Designing a minibinder against peptide deformylase

The binder covers a patch of a Bacillota peptide deformylase made up of an exposed strand, neighboring hydrophobic side chains and an acidic loop. Every binding verdict here, like every structure, comes from computation rather than experiment.

Target sequence: MAVRPVVLEGEPVLRAVADPVAKNEFNAELFKLLDDMADTMYDYHGIGLAAPQVGISKRVIVVDYGDEYGGLIEMINPVITEKSGSVVDVEGCLSIPGLRGHVERFDKLTIQFQQRDGHTYEMKPEGYFARVFQHEIDHLDGILYTDKAIDTFPVDESEQIPEDEQ

Starting binder, 68 residues: RRRDYREIDVRSLDELSPEFRRIVERLLAGLSQVIRRLDDDGRVAEAQVFARLRGEPYVVVLSAEALR

Backbone model:
Amino acid sequence: MAVRPVVLEGEPVLRAVADPVAKNEFNAELFKLLDDMADTMYDYHGIGLAAPQVGISKRVIVVDYGDEYGGLIEMINPVITEKSGSVVDVEGCLSIPGLRGHVERFDKLTIQFQQRDGHTYEMKPEGYFARVFQHEIDHLDGILYTDKAIDTFPVDESEQIPEDEQ
Amino acid sequence: RRRDYREIDVRSLDELSPEFRRIVERLLAGLSQVIRRLDDDGRVAEAQVFARLRGEPYVVVLSAEALR
Repeated sequence: MAVRPVVLEGEPVLRAVADPVAKNEFNAELFKLLDDMADTMYDYHGIGLAAPQVGISKRVIVVDYGDEYGGLIEMINPVITEKSGSVVDVEGCLSIPGLRGHVERFDKLTIQFQQRDGHTYEMKPEGYFARVFQHEIDHLDGILYTDKAIDTFPVDESEQIPEDEQ
Repeated sequence: RRRDYREIDVRSLDELSPEFRRIVERLLAGLSQVIRRLDDDGRVAEAQVFARLRGEPYVVVLSAEALR
């Protein structure tokens, strides 16, 4: 398990549409990527991370919004199948340090995804939890929150642990 | 920092204490703390409910039978 360097805005991989993970790719290489992505997210004090942010153009994300929300959630080939409501709130991104912005997101989602066992799962996040998944899934489509932000504003990196960044 | 949940596998909600059953039923209704495994037909085969009982984290694994 290893921390991987987080790729910053400007790198082409952050703008690519990530490839689906094929059935024959549910293997040790994928499992190492998932392990390393979790280690990277925790080391950077993030609550979410997408594989393009560690230079891998695959449809893989990790999220940990807290124990009450299932702790570490790994999603392979995630797809939003339902969405409703609207909420504006603040986002940041580990790939865009020193910046935050207000972004309008759907309040409620249904997400279908695979886990490393190859089975299909579904969850129905709401609120900020749903926001985190939308942010991470956008990375898989080469979309940064700054593309959607109503405004952006600087933050003082020297005084904060980035617990809200994805 | 992966976490250890105490896992409880049930085929009926009656297997849970009345206190824990009420917590699990509330979480099932709310859905945000539930991950469901789907079968090949897209139906729910299993649900994982992430709950706390007296401060301790649990994952309650409900079979399809328990959800009926």

The binder's second strand pairs with target T120 and E122, while its N-terminal loop and third strand meet the target loop from D67 to L72. Each variant is compared with the parent sequence, meaning the best design so far. All mutations are in the binder.

Q: Binder R52, on the third strand, forms salt bridges with target D67 and E68. Would R52V outcompete the parent sequence for the target?

A: Plausibly not; they are predicted to be evenly matched. Valine still packs against both residues, so the charge pairing appears dispensable. The parent sequence stays.

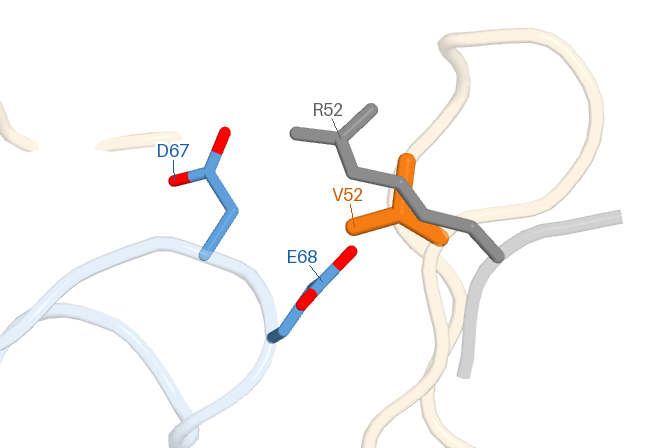
R52V beside target D67 and E68, with the old side chain in gray, the new one in orange and target residues in blue. Only one of the repeated predictions is pictured each time, with dashes for its possible hydrogen bonds; some don't hold up in repeat predictions, and the text doesn't count them.

Q: Binder loop residue Q33 hydrogen bonds to the backbone of target E68 and packs against E68 and Y69. Consider Q33R. Does it raise, lower or preserve binding?

A: It is predicted to preserve it. Arginine gains a salt bridge to E68 but gives up the hydrogen bond and Y69, perhaps an even trade. It is not adopted.

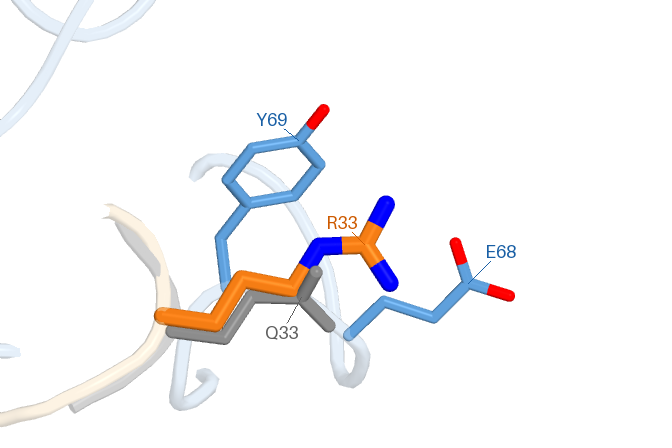
Q33R with target E68 and Y69.

Q: Binder Q48, on the third strand, only grazes target Y121. How does Q48E compare with the parent sequence in affinity?

A: The predicted affinities match closely, so Q48 stays. Glutamate makes no steady contact, and binder I35 loses target M123. Position 48 probably contributes little.

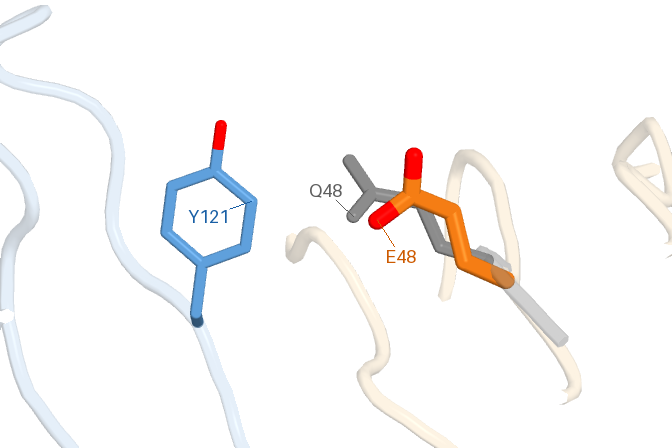
Q48E near target Y121.

Q: Binder Y5 hydrogen bonds to the backbone of target D67 and G71 and packs on D67 and G70. Helix residue G30 brushes target E126, and Q33 meets E68 and Y69. Does Y5F/G30E/Q33R weaken binding?

A: No, it is predicted to strengthen it, and this becomes the parent sequence. F5 lies against D67, G70 and G71 without the hydrogen bonds, E30 remains peripheral, and R33 packs on E68. A ring may suit the exposed backbone of these glycines, and glutamate favors a helix more than glycine does, but no single mutation can be credited.

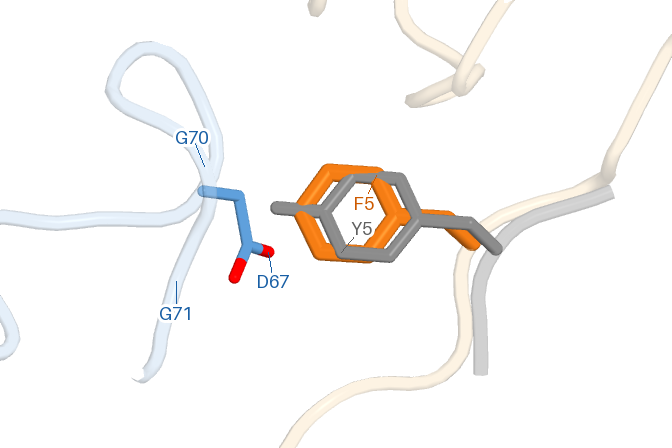
Y5F with target D67, G70 and G71.

Q: Binder loop residue L31 packs against target K124. True or false: L31G changes binding very little.

A: False; predicted binding improves, and L31G is carried forward. Glycine hardly reaches K124. Binder R36 loses both its salt bridge to target E122 and its unfavorable closeness to K124. That relief, or a more flexible turn into the second strand, may explain the gain.

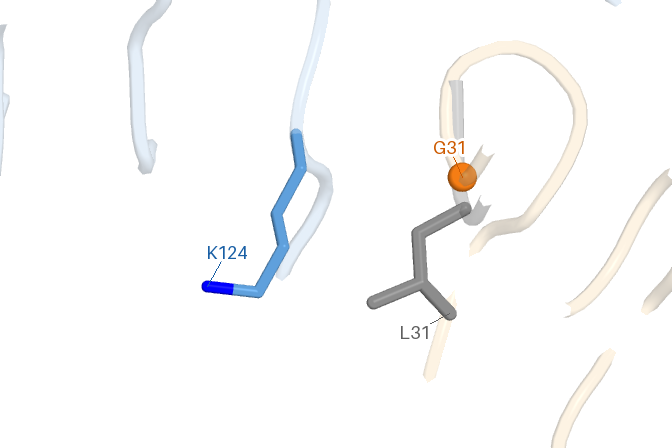
L31G beside target K124.

Q: Binder loop residue S32 lightly touches target Y69, K124, E126 and F129. Would S32H outcompete the parent sequence?

A: Plausibly not; the two look level in the prediction, and S32 stays. Histidine packs on target P125 and E126, but binder R33 loses E68, which may cancel the benefit.

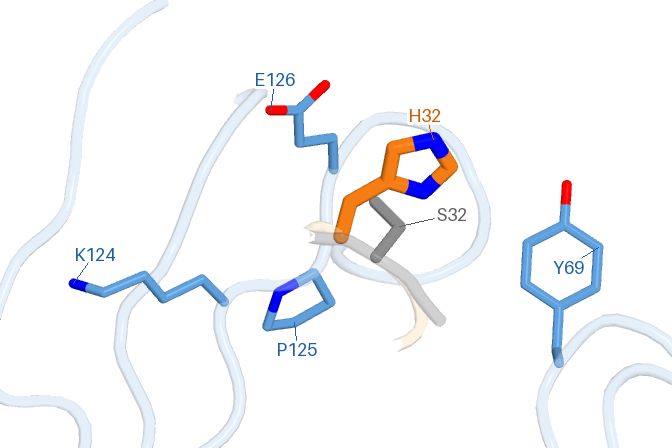
S32H with target Y69, K124, P125 and E126.

Q: Binder E30 and G31 skim target E126 and K124 respectively, while R33 packs on E68 and Y69. Consider E30V/G31E/R33M. Does it raise, lower or preserve binding?

A: It lowers predicted binding and is dropped. V30 stays peripheral, E31 packs on K124, and M33 keeps only Y69. Losing glycine's flexibility would fit the L31G result, though valine in a helix or the lost charge near E68 could also matter.

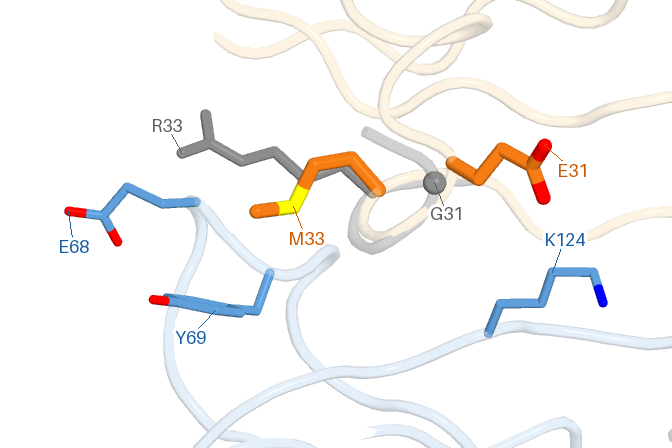
R33M and G31E with target E68, Y69 and K124.

Q: Binder R37, on the second strand, packs against target H119 and Y121. How does R37F compare with the parent sequence in affinity?

A: It is predicted to fall far short, so R37 stays. Phenylalanine keeps Y121 but misses H119. Farther away, binder R2 loses target L72, and R3 loses its packing and salt bridge with D67. A rigid ring may fit poorly where a long, flexible side chain lay, shifting the whole binder.

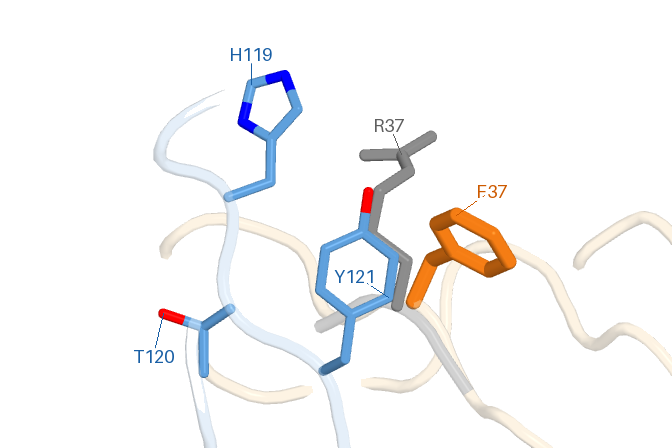
R37F with target H119, T120 and Y121.

Q: Binder F5 packs on target D67 and G70, S32 has only glancing contacts around E126, and third-strand F50 rests on G70. Does F5L/S32E/F50Y weaken binding?

A: No, modelled binding looks unaffected, and the parent sequence stays. L5 keeps D67, and Y50 packs on E68 and G70. E32 packs on Y69 and E126 and hydrogen bonds to the E126 backbone, but brings two negative charges together. Binder R52 also loses its D67 salt bridge, so gains and losses may balance.

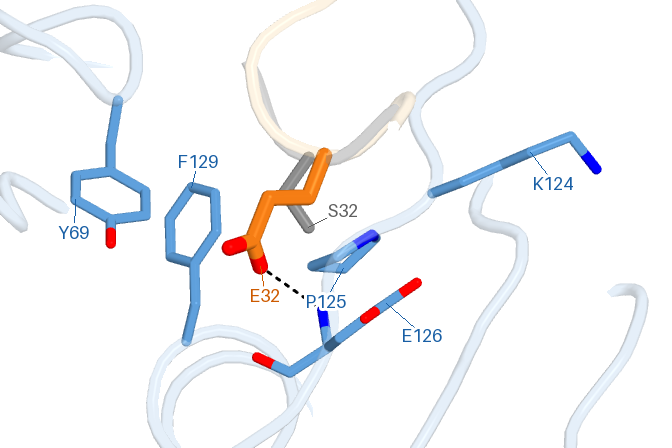
S32E with target Y69, K124, P125, E126 and F129.

Q: Binder F5 sits against target D67 and G70. True or false: F5L alone changes binding very little.

A: True, as predicted, and F5 stays. Leucine keeps both contacts. Elsewhere, binder I35, F50 and P57 gain packing, while R33 loses E68 and R52 its D67 salt bridge. Position 5 seems content with a hydrophobic side chain, aromatic or not.

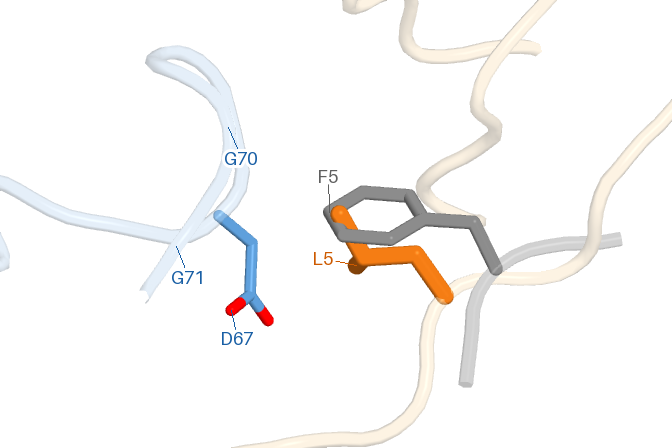
F5L with target D67, G70 and G71.

Q: Binder A51, on the third strand, has no steady contact with the target. Would A51F outcompete the parent sequence?

A: Yes, it is predicted to, and it becomes the parent sequence. F51 itself only brushes target E68. However, binder F50 now packs on E68, and R52 and P57 on D67, although R52 loses its E68 salt bridge. The effect is probably indirect, with the ring settling this sheet against the acidic loop.

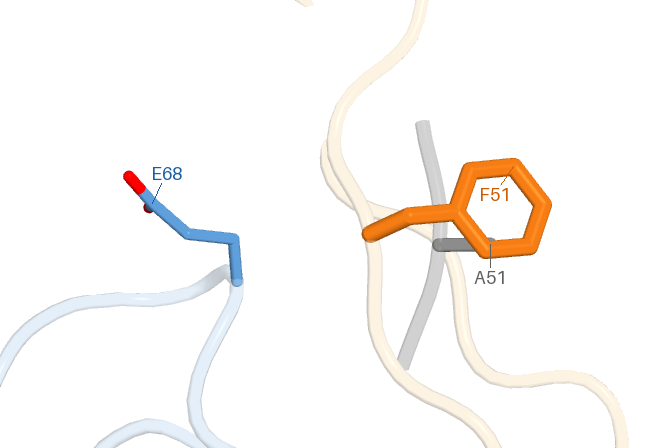
A51F near target E68.

Q: Binder R3 packs and forms a salt bridge with target D67, E30 grazes E126, and R33 packs on E68 and Y69. Consider R3H/E30T/R33Y. Does it raise, lower or preserve binding?

A: It is expected to lower it, and is set aside. H3 hydrogen bonds to target D64 and D67, T30 stays marginal, and Y33 keeps both partners. Binder R2, S32 and L38 lose target Y42, E126 and Q112 respectively. Those losses, or removing two positive charges from beside an acidic surface, may be responsible.

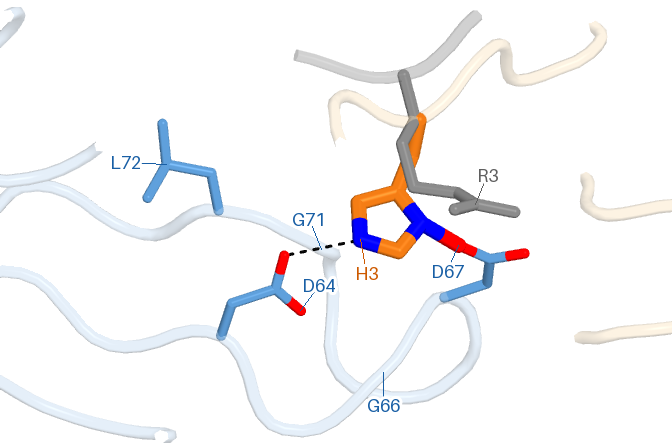
R3H with target D64, G66, D67, G71 and L72.

Q: Binder F5 packs on target D67 and G70, while E30 and Q48 just reach E126 and Y121 respectively. How does F5E/E30D/Q48E compare with the parent sequence in affinity?

A: Its predicted affinity is lower, and it is not kept. E5 and E48 make no steady contact, and D30 sits near the like charge of E126. Binder R2 loses target D39 and Y42, and L38 loses Q112. Q48E was neutral earlier, so suspicion falls on the other two, particularly an acid replacing a hydrophobic residue beside D67.

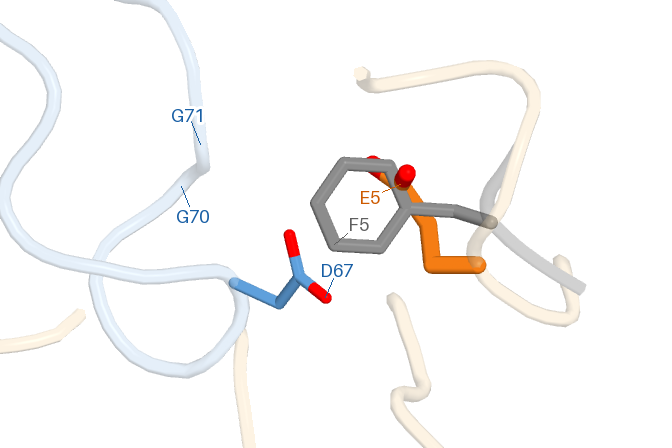
F5E with target D67, G70 and G71.

Q: Binder L38, on the second strand, packs on target Q112, T120 and E122 and makes a backbone hydrogen bond with T120. Does L38N weaken binding?

A: Yes, it is predicted to, so L38 stays. Asparagine keeps the backbone bond but none of the packing, and binder R2, R33 and F50 also lose contacts. Strand pairing seems to need support from a nonpolar side chain covering these target residues.

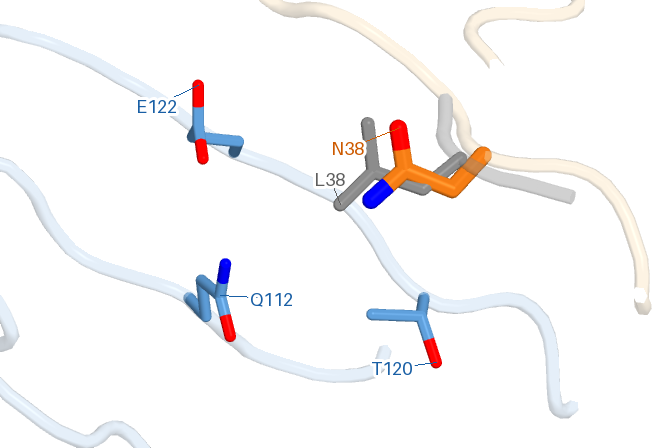
L38N with target Q112, T120 and E122.

Q: Binder R3 and R52 both form salt bridges with target D67, R52 also packs on E68, and R36 pairs its backbone with E122. True or false: R3W/R36I/R52L changes binding very little.

A: True, according to the prediction, and the parent sequence stays. W3 has no steady contact, L52 keeps E68, and binder R2 loses target D39, Y42 and L72. I36 retains the backbone bond and adds packing on E122. Isoleucine suits a strand and may compensate, but these salt bridges do not appear essential.

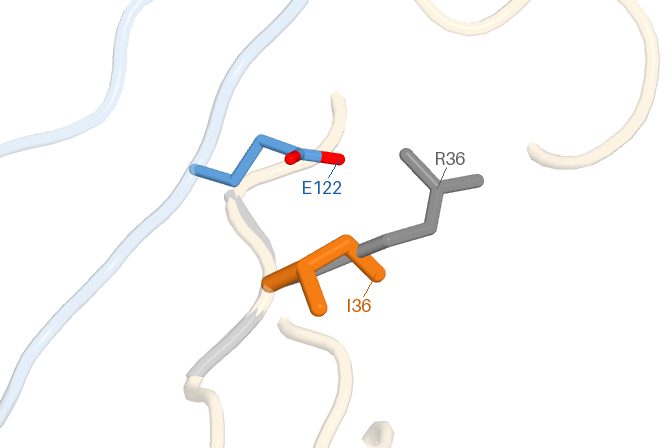
R36I with target E122.

Q: Binder E30 and F51 lightly touch target E126 and E68 respectively, while L38 covers Q112, T120 and E122. Would E30R/L38I/F51Y outcompete the parent sequence?

A: No, it is predicted to lose, and is discarded. R30 and Y51 remain marginal. I38 keeps the backbone bond and packs on T120 and E122, but misses Q112. Together with L38N, this hints that leucine's shape matters, though the other mutations may share the blame.

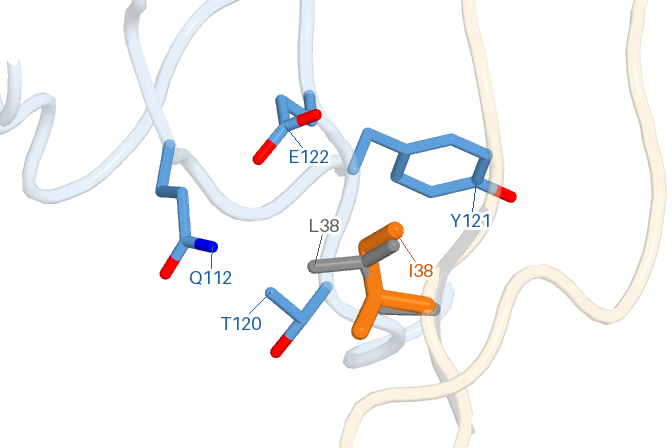
L38I with target Q112, T120, Y121 and E122.

The best design overall is Y5F/G30E/L31G/Q33R/A51F. It is predicted to bind far better than the start, with a confidently modelled interface.

Final binder: RRRDFREIDVRSLDELSPEFRRIVERLLAEGSRVIRRLDDDGRVAEAQVFFRLRGEPYVVVLSAEALR

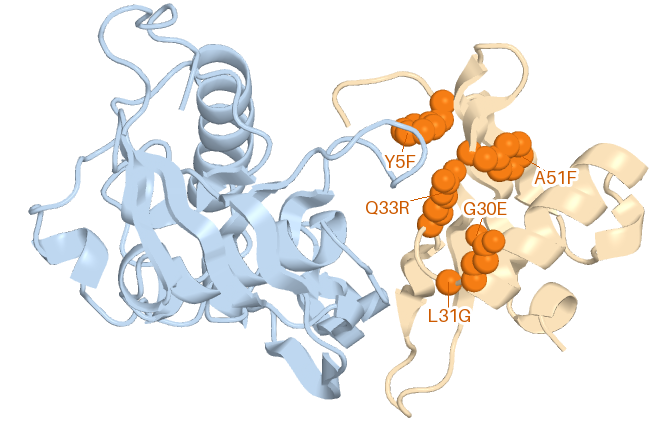
The final complex, with the target in pale blue, the binder in pale orange and side chains that differ from the start as orange spheres.

The predictions favor a binder whose second strand pairs with the target, through backbone bonds from position 36 to E122 and from 38 to T120. Along that strand, hydrophobic I35 covers target I73, Y121 and M123, long and flexible R37 lies on H119 and Y121, and L38 reaches Q112. At the target's acidic loop, they favor a hydrophobic residue at binder position 5 and packing from F50, R52 and P57, apparently helped by a bulky F51. Glycine is preferred at 31.

Binder R2, R3, R33 and R52 complement the target's negative charge, but individual salt bridges seem replaceable. The predictions argue against phenylalanine at 37 and a small polar residue at 38 and, less certainly, against an acid at 5, a side chain at 31 or isoleucine at 38.